Engineer: A phenylalanine on a target strand sits among several binder side chains, with the binder's backbone pairing alongside it. The target is a bacterial nucleotidyltransferase family protein, and the binder is a 68-residue minibinder.

Target sequence: MCLEKYTKIIEEMYNEQESESMDVKVANSGIRNIRMAAIINDYLQRISGSEIIVTGGLSIEFYTRGGYNTQDIDFITPAEKELAKVLEDLGFKKEAKYWIHEKLEIVLELVANIPFDGIYKEPLSYTTQDGFKINFSNVNDMLIDRIRGLLHWGYKDYGKWVLELLELHYEALDFDYLNEQLSDEEREILDQYIKIYDAKGASEYFNYSIKQKLDEKNILYSESDETEFSFLAFPLKNGAKTDIGPYFGLLLKPNLGILLYNEDDDTFERVESTILIHLIEKYGEPFATILKIIEEVSYND

Starting binder: MKFDLDDLGNSGAANHEKFAKFWGFAAQRLLETGEDKISAEEAKEEFKAFLKEDTPAARRMRRFFGLE

Predicted structure:
């Protein structure tokens, strides 16, 4: 009925993709996946009366506002036969368990006929810029899914997504539902990540206070914020032979610690607090002032 | 200094800023492994491998070093 309309939109998406730099193309892949999913949902609904629920990585990307970049679309629908016709009509080709749209570089999989064995919260409905509806697995069910992947399948990177869902959607979580659906072992994992989430705000304030006091004392540092934690590197004032040595680094909360670059054996070394007095005696200022700042902020934390 | 980062790219950032980024990576490796130290050369080889990943963090780091 609307195949010509769908095809026109798909051609427009392809033309946009072809005009984009690689960086922009990657950044927009999630948006194109959502638009394609909505087209598929509209068509499937018209010919079968059934709808699609998007789950997996694309739902995570939706809830994290593009922080989780994926090219796969994981679908849930009872209408397998009709889905195959829809996908073929829209330019997908089946390869093993996947359906592939070569021009748009979209990969899609039907992963289930019924969401979460039939126990799930109402999916979130979203309407795309094209005016088509798509359903996403509820954020509570996505959190459960990621906890189960972390615990039962050893997907260690799922912990990052659990934290992001907590950070962005904490007030939307139904903890009565979560506690009811999770096993004791799964609840222990959720509690562990809630503890990390709660401590992040305190850590952010602690780390801000450290930097504020460093600035007040005119202590020069370079910050690394591209890792999963905050790190400050301090060039020593009398580093005439090198701009950055002997090297002193401060890991900020939650992994508070001191790092030294040992020029003699060309290593980075994490040192324990019991040797800090020896470090003050050996290196002097600004090292002594930095440690005093850490103590002052730690006392008031 | 024995160790340098000149073969990673030419971003225009000061050497101490480049070093801070790399040192933060080495720190992350120490936390993940639980070891007390890592050689700078070993850390650099792991950093090069990280820079090839298709993750948002690796892409941001490549942009910092002028590799994208």
């Amino acid at each position: 009925m609307c195949l010509e309309k769908y095809t026109k939109i798909i051609e427009e998406m392809y033309n946009e993709q072809e005009s984009e730099s690689m960086d922009v193309k990657v950044a927009n892949s999630g948006i194109r996946n959502i638009r394609m999913a909505a087209i598929i949902n509209d068509y499937l609904q018209r010919i079968s009366g059934s709808e699609i629920i998007v789950t997996g990585g694309l739902s995570i990307e939706f809830y994290t506002r593009g922080g989780y970049n994926t090219q796969d679309i994981d679908f849930i629908t009872p209408a397998e036969k009709e889905l195959a016709k829809v996908l073929e009509d829209l330019g997908f080709k089946k390869e093993a368990k996947y359906w592939i749209h070569e021009k748009l570089e979209i990969v899609l999989e039907l992963v289930a006929n019924i969401p979460f064995d039939g126990i799930y919260k109402e999916p979130l409905s979203y309407t795309t810029q094209d005016g088509f509806k798509i359903n996403f697995s509820n954020v509570n069910d996505m959190l459960i899914d990621r906890i189960r992947g972390l615990l039962h399948w050893g997907y260690k990177d799922y912990g990052k997504w659990v934290l992001e869902l907590l950070e962005l959607h904490y007030e939307a979580l139904d903890f009565d539902y979560l506690n009811e659906q999770l096993s004791d072992e799964e609840r222990e994992i959720l509690d562990q990540y809630i503890k990390i989430y709660d401590a992040k705000g305190a850590s952010e304030y602690f780390n801000y206070s450290i930097k504020q006091k460093l600035d007040e004392k005119n202590i020069l540092y370079s910050e690394s914020d591209e890792t999963e934690f905050s790190f400050l590197a301090f060039p020593l004032k009398n580093g005439a032979k090198t701009d950055i040595g002997p090297y002193f680094g401060l890991l900020l909360k939650p992994n508070l610690g001191i790092l030294l670059y040992n020029e003699d054996d060309d290593t980075f070394e994490r040192v324990e607090s019991t040797i800090l007095i020896h470090l003050i005696e050996k290196y002097g200022e600004p090292f002594a002032t930095i440690l005093k700042i850490i103590e002052e902020v730690s006392y008031n934390d | 200094m024995k160790f340098d980062l000149d073969d990673l790219g030419n971003s225009g950032a000061a050497n101490h800023e480049k070093f801070a980024k790399f040192w933060g990576f080495a720190a992350q490796r120490l936390l993940e492994t639980g070891e007390d130290k890592i050689s700078a050369e070993e850390a650099k080889e792991e950093f090069k491998a990280f820079l090839k990943e298709d993750t948002p963090a690796a892409r941001r780091m490549r942009r910092f070093f002028g590799l994208e």

How do they meet?

Analyst: Every structure and binding effect here is computed, not measured. That residue is the target's Phe268, part of a hydrophobic sheet face with Phe231, Tyr247 and Leu259. The binder lays its first helix across this face, and its residues 36 to 40 hydrogen-bond along the target's Asp266 to Arg270. Each candidate is compared with the parent, the best design so far.

Engineer: What does F3Y/A27K do?

Analyst: The binder's Phe3 grazes the target's Tyr261 and Asp266, and its Ala27 rests on Phe231 and Leu251. Predicted affinity falls sharply, so the parent stays. No reliable binding arrangement emerges. A long, charged lysine may not fit where alanine meets hydrophobic side chains, but the two replacements are not separated.

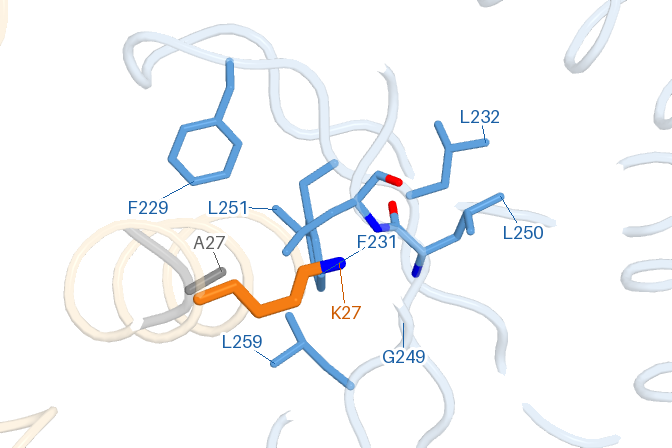
A27K overlaid on the parent's pose near target Phe229, Phe231, Leu251 and Leu259, with the old side chain gray, the new one orange and target residues blue. Each close-up shows one of several predicted models, with close polar atoms joined by dashes; the discussion ignores those that don't recur across predictions.

Engineer: And K2N, in the binder's opening loop?

Analyst: Lys2 only brushes the target's Tyr261. The replacement is predicted to be beneficial and is carried forward. Asn2 has no lasting target contact. Elsewhere, binder His16 gains target Tyr247 and binder Leu31 gains Arg270, while binder Phe19 loses Phe268. These shifts do not clearly explain the gain.

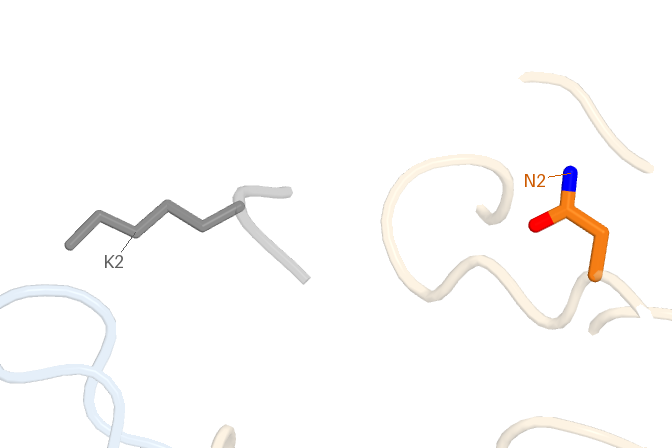
K2N, with the old binder overlaid on the new pose and no target residue near enough to draw.

Engineer: What about S39V, on the binder's strand?

Analyst: Ser39 lies at the fringe of the target's Asp266 and Thr267. Predicted affinity holds level, and serine stays. Valine touches the same residues just as lightly, so it probably has little surface to bury.

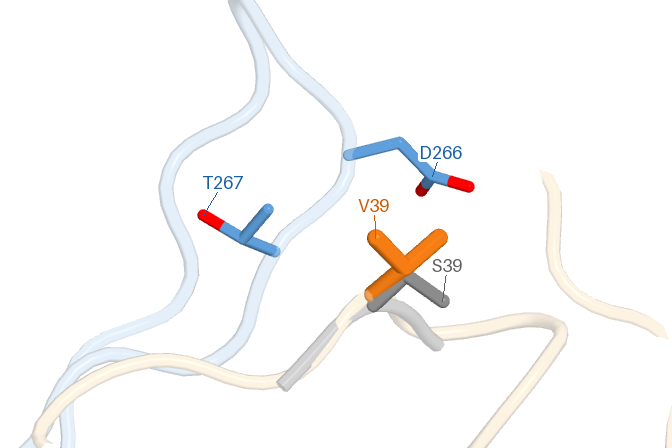
S39V beside target Asp266 and Thr267.

Engineer: How does W23F fare?

Analyst: Binder Trp23, in the first helix, sits against the target's Phe231, Tyr247, Phe248, Leu259, Leu260, Tyr261 and Phe268. Predicted affinity rises, and this candidate becomes the parent. Phe23 keeps most of those partners, trading Tyr261 for Gly249, while binder Phe19 picks up Tyr261 and Phe268. The smaller ring may seat more comfortably in this pocket and let its neighbor settle.

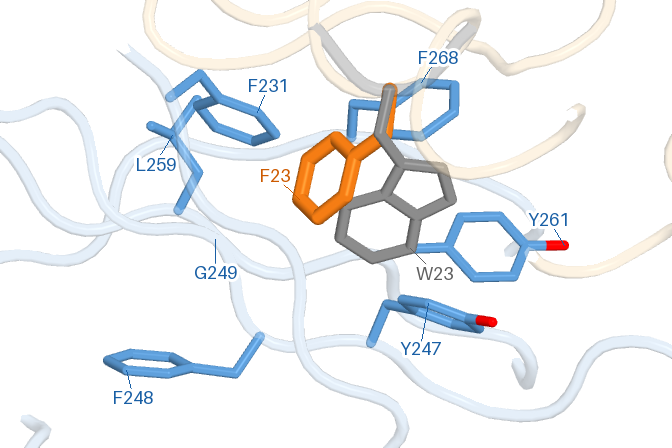
W23F among target Phe231, Tyr247, Gly249, Leu259 and Phe268.

Engineer: What happens with F23L?

Analyst: The binder's Phe23 occupies that pocket, reaching the target's Phe248, Gly249 and Leu260. The change is predicted to be strongly deleterious, and phenylalanine stays. Leucine still meets Phe231, Tyr247, Leu259 and Phe268 but loses Phe248, Gly249 and Leu260. Hydrophobicity alone seems insufficient without the reach and flat face of a ring.

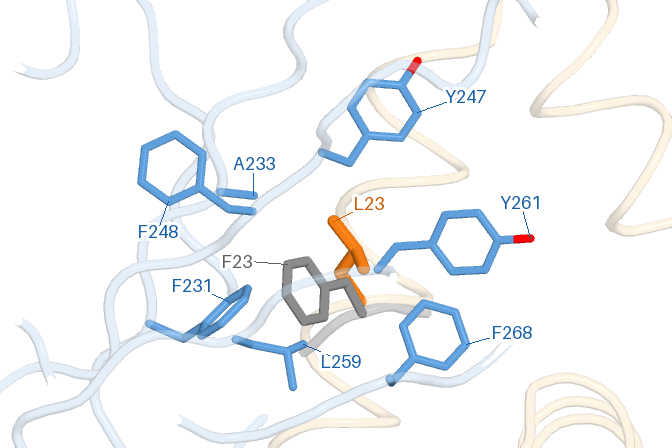
F23L among target Phe231, Tyr247, Leu259 and Phe268.

Engineer: How about E35R, in the loop after the first helix?

Analyst: Binder Glu35 makes only glancing contact with the target's Arg270. The charge reversal is predicted to be neutral and is not kept. Arg35 is equally marginal, which suggests that neither charge engages the target much.

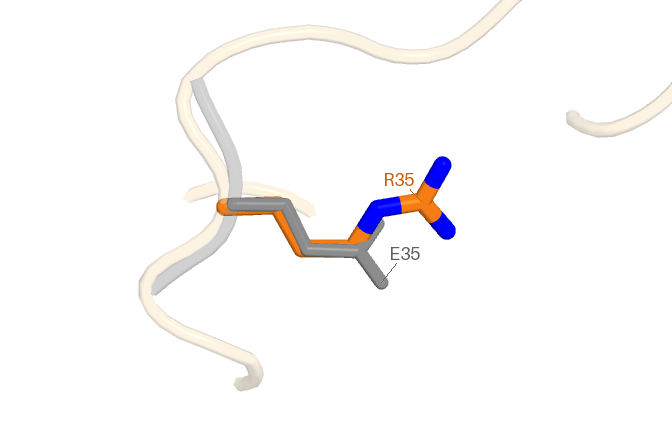
E35R, with no target residue close enough to show.

Engineer: And F23V?

Analyst: The parent's Phe23 spans the pocket between the target's Phe231 and Phe268. Predicted affinity falls steeply, leaving the parent in place. The candidate has no dependable docked position. Valine is probably too short to fill the pocket, and its branching near the backbone also suits helices poorly.

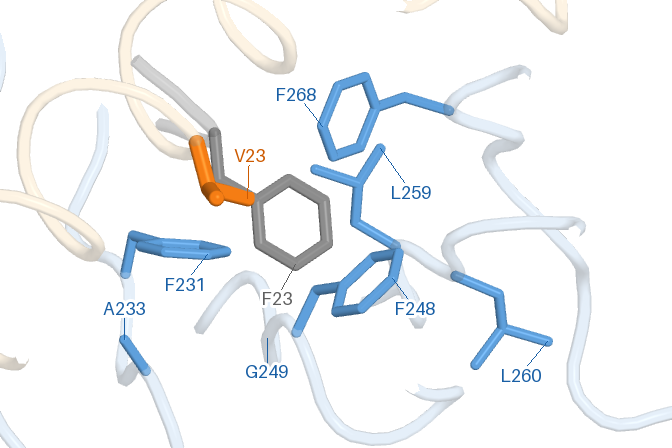
F23V near target Phe231, Gly249, Leu259 and Phe268.

Engineer: What does I38S do to the binder's strand?

Analyst: Ile38 both forms a backbone hydrogen bond with the target's Phe268 and presses its side chain against that residue. The replacement is predicted to be deleterious, so isoleucine remains. Serine preserves the hydrogen bond but loses the packing. Binder Ala40 gains contact with Phe268, apparently without making up for the missing hydrophobic bulk.

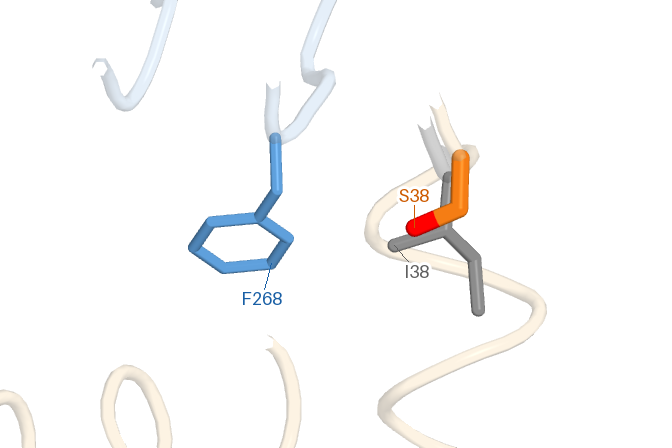
I38S next to target Phe268.

Engineer: What of E32D/E35R together?

Analyst: Binder Glu32 lies near the like-charged target Glu228, and binder Glu35 skims Arg270. Predicted affinity is essentially unchanged, as is the parent. The shorter Asp32 has no steady target contact, and Arg35 still only skims Arg270. The repulsion it avoids was probably minor.

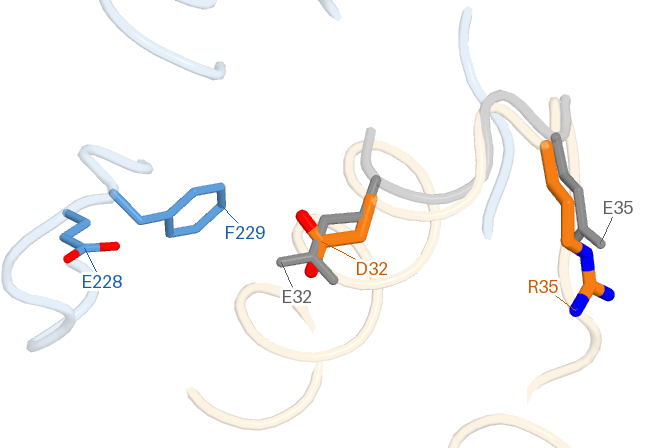
E32D/E35R, shown with target Glu228 and Phe229.

Engineer: And F22L/L31E, both in the first helix?

Analyst: Binder Phe22 leans on the target's Phe268, and binder Leu31 on Phe229, Leu251 and Asn255. This pair is predicted to be beneficial, and both replacements enter the parent. Leu22 still meets Phe268. Glu31 retains leucine's partners and adds a salt bridge to the target's Arg270. Glutamate plausibly suits this edge, packing with its carbon stem while its tip pairs with arginine, but neither replacement can be credited alone.

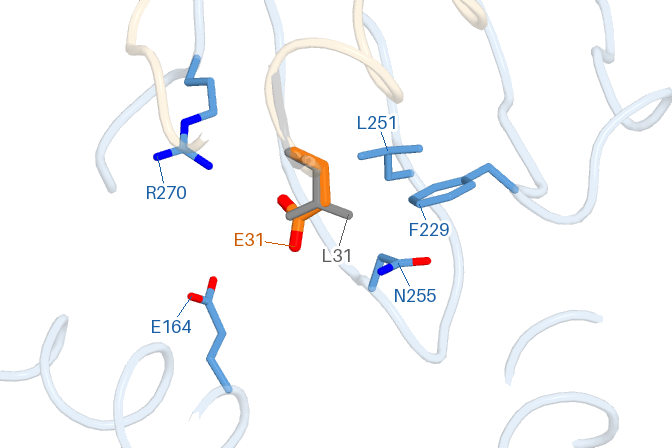
L31E near target Phe229, Leu251, Asn255 and Arg270, with the old binder overlaid on the new pose.

Engineer: How does H16F/F23L compare?

Analyst: Binder His16 lightly touches the target's Ser222 and Tyr247, while Phe23 fills the pocket. A large fall in predicted affinity rules out keeping the pair. Phe16 spreads over new surface, including target Leu220, Ala233 and Pro235, but Leu23 loses Tyr247, Gly249, Leu260 and Tyr261. Given the earlier leucine result, position 23 is the likely cause, and the effect of Phe16 alone is unknown.

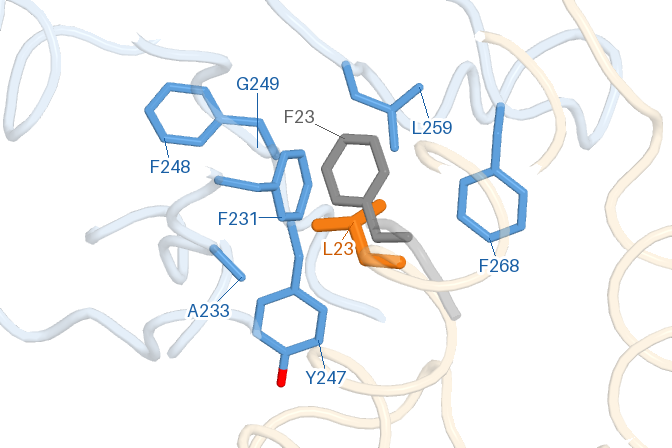
F23L, from the H16F/F23L candidate, among target Phe231, Tyr247, Leu259 and Phe268.

Engineer: What about F23Y?

Analyst: The parent's Phe23 contacts the target's Gly249 and Leu260 along with the surrounding aromatics. Tyrosine is predicted to be strongly deleterious and is not adopted. It keeps the aromatic partners but loses Gly249 and Leu260. Its hydroxyl probably lacks room or a hydrogen-bond partner at the ring's tip, a position where tryptophan, though larger, has no such group.

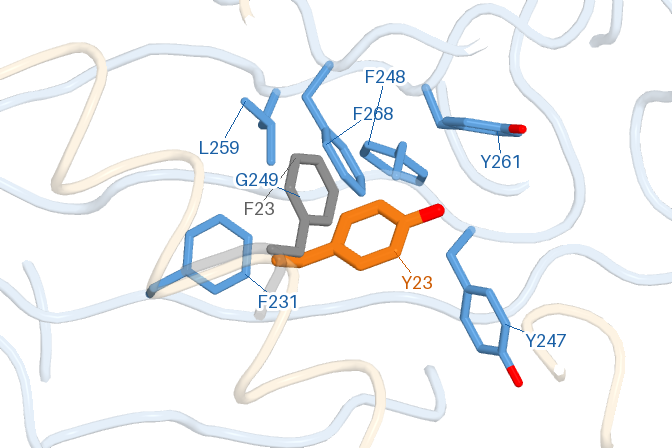
F23Y among target Phe231, Tyr247, Gly249, Tyr261 and Phe268.

Engineer: And F23L alone, in the parent carrying Leu22 and Glu31?

Analyst: Here binder Phe23 touches the whole pocket, including the target's Tyr247, Leu259 and Tyr261. Predicted affinity falls a long way, so the parent stands. Leu23 holds only Phe231 and Phe268, again suggesting an underfilled pocket that the changes at 22 and 31 cannot offset.

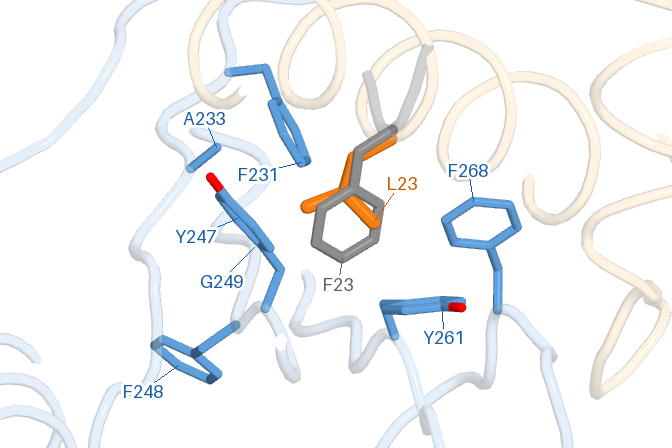
F23L near target Phe231, Tyr247, Tyr261 and Phe268.

Engineer: What does E35R do in this parent?

Analyst: Binder Glu35 now hydrogen-bonds through its backbone to the target's Arg270. The swap is predicted to be neutral, and glutamate stays. Arg35 makes the same bond, as one would expect when the side chain is not involved.

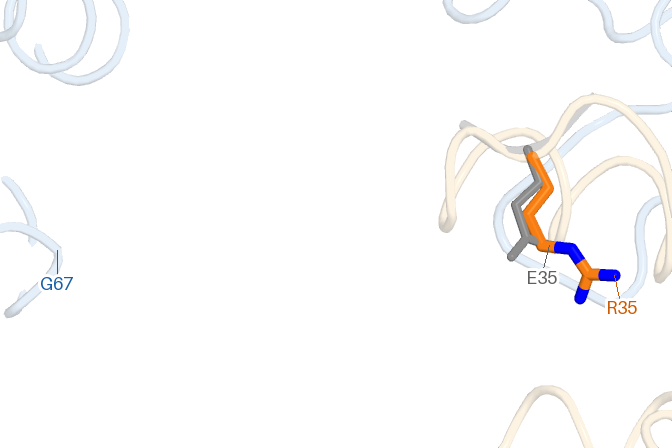
E35R, shown with the target's Gly67.

Engineer: Which design comes out best?

Analyst: The one carrying K2N/F22L/W23F/L31E. Its predicted affinity is far above that of the starting binder, and its interface is modelled with confidence.

Final binder: MNFDLDDLGNSGAANHEKFAKLFGFAAQRLEETGEDKISAEEAKEEFKAFLKEDTPAARRMRRFFGLE

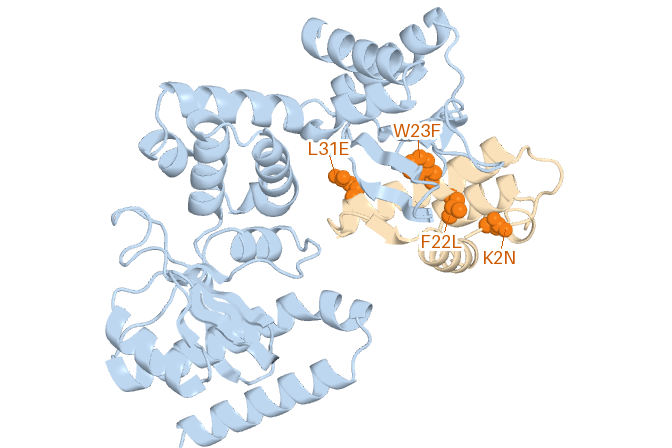
The whole final complex, with the target pale blue, the binder pale orange and side chains that differ from the start as orange spheres.

Engineer: So what does this target want from a binder?

Analyst: The predictions favor phenylalanine at binder position 23, in the pocket lined by the target's Phe231, Tyr247, Leu259 and Phe268. Tryptophan serves less well, and leucine, valine and tyrosine are to be avoided. They also favor hydrophobic cover for Phe268 from binder Phe19, Leu22 and Ile38, with backbone pairing along the target's Asp266 to Arg270. Serine at 38 keeps the pairing but gives up the cover.

At the rim, the favored design has binder Glu31 paired with the target's Arg270, though its benefit is seen only together with Leu22. Keeping binder position 27 small and uncharged looks prudent, on the evidence of a double replacement. Asparagine is favored over lysine at binder position 2 for unclear reasons, while the replacements tried at 32, 35 and 39 make little predicted difference.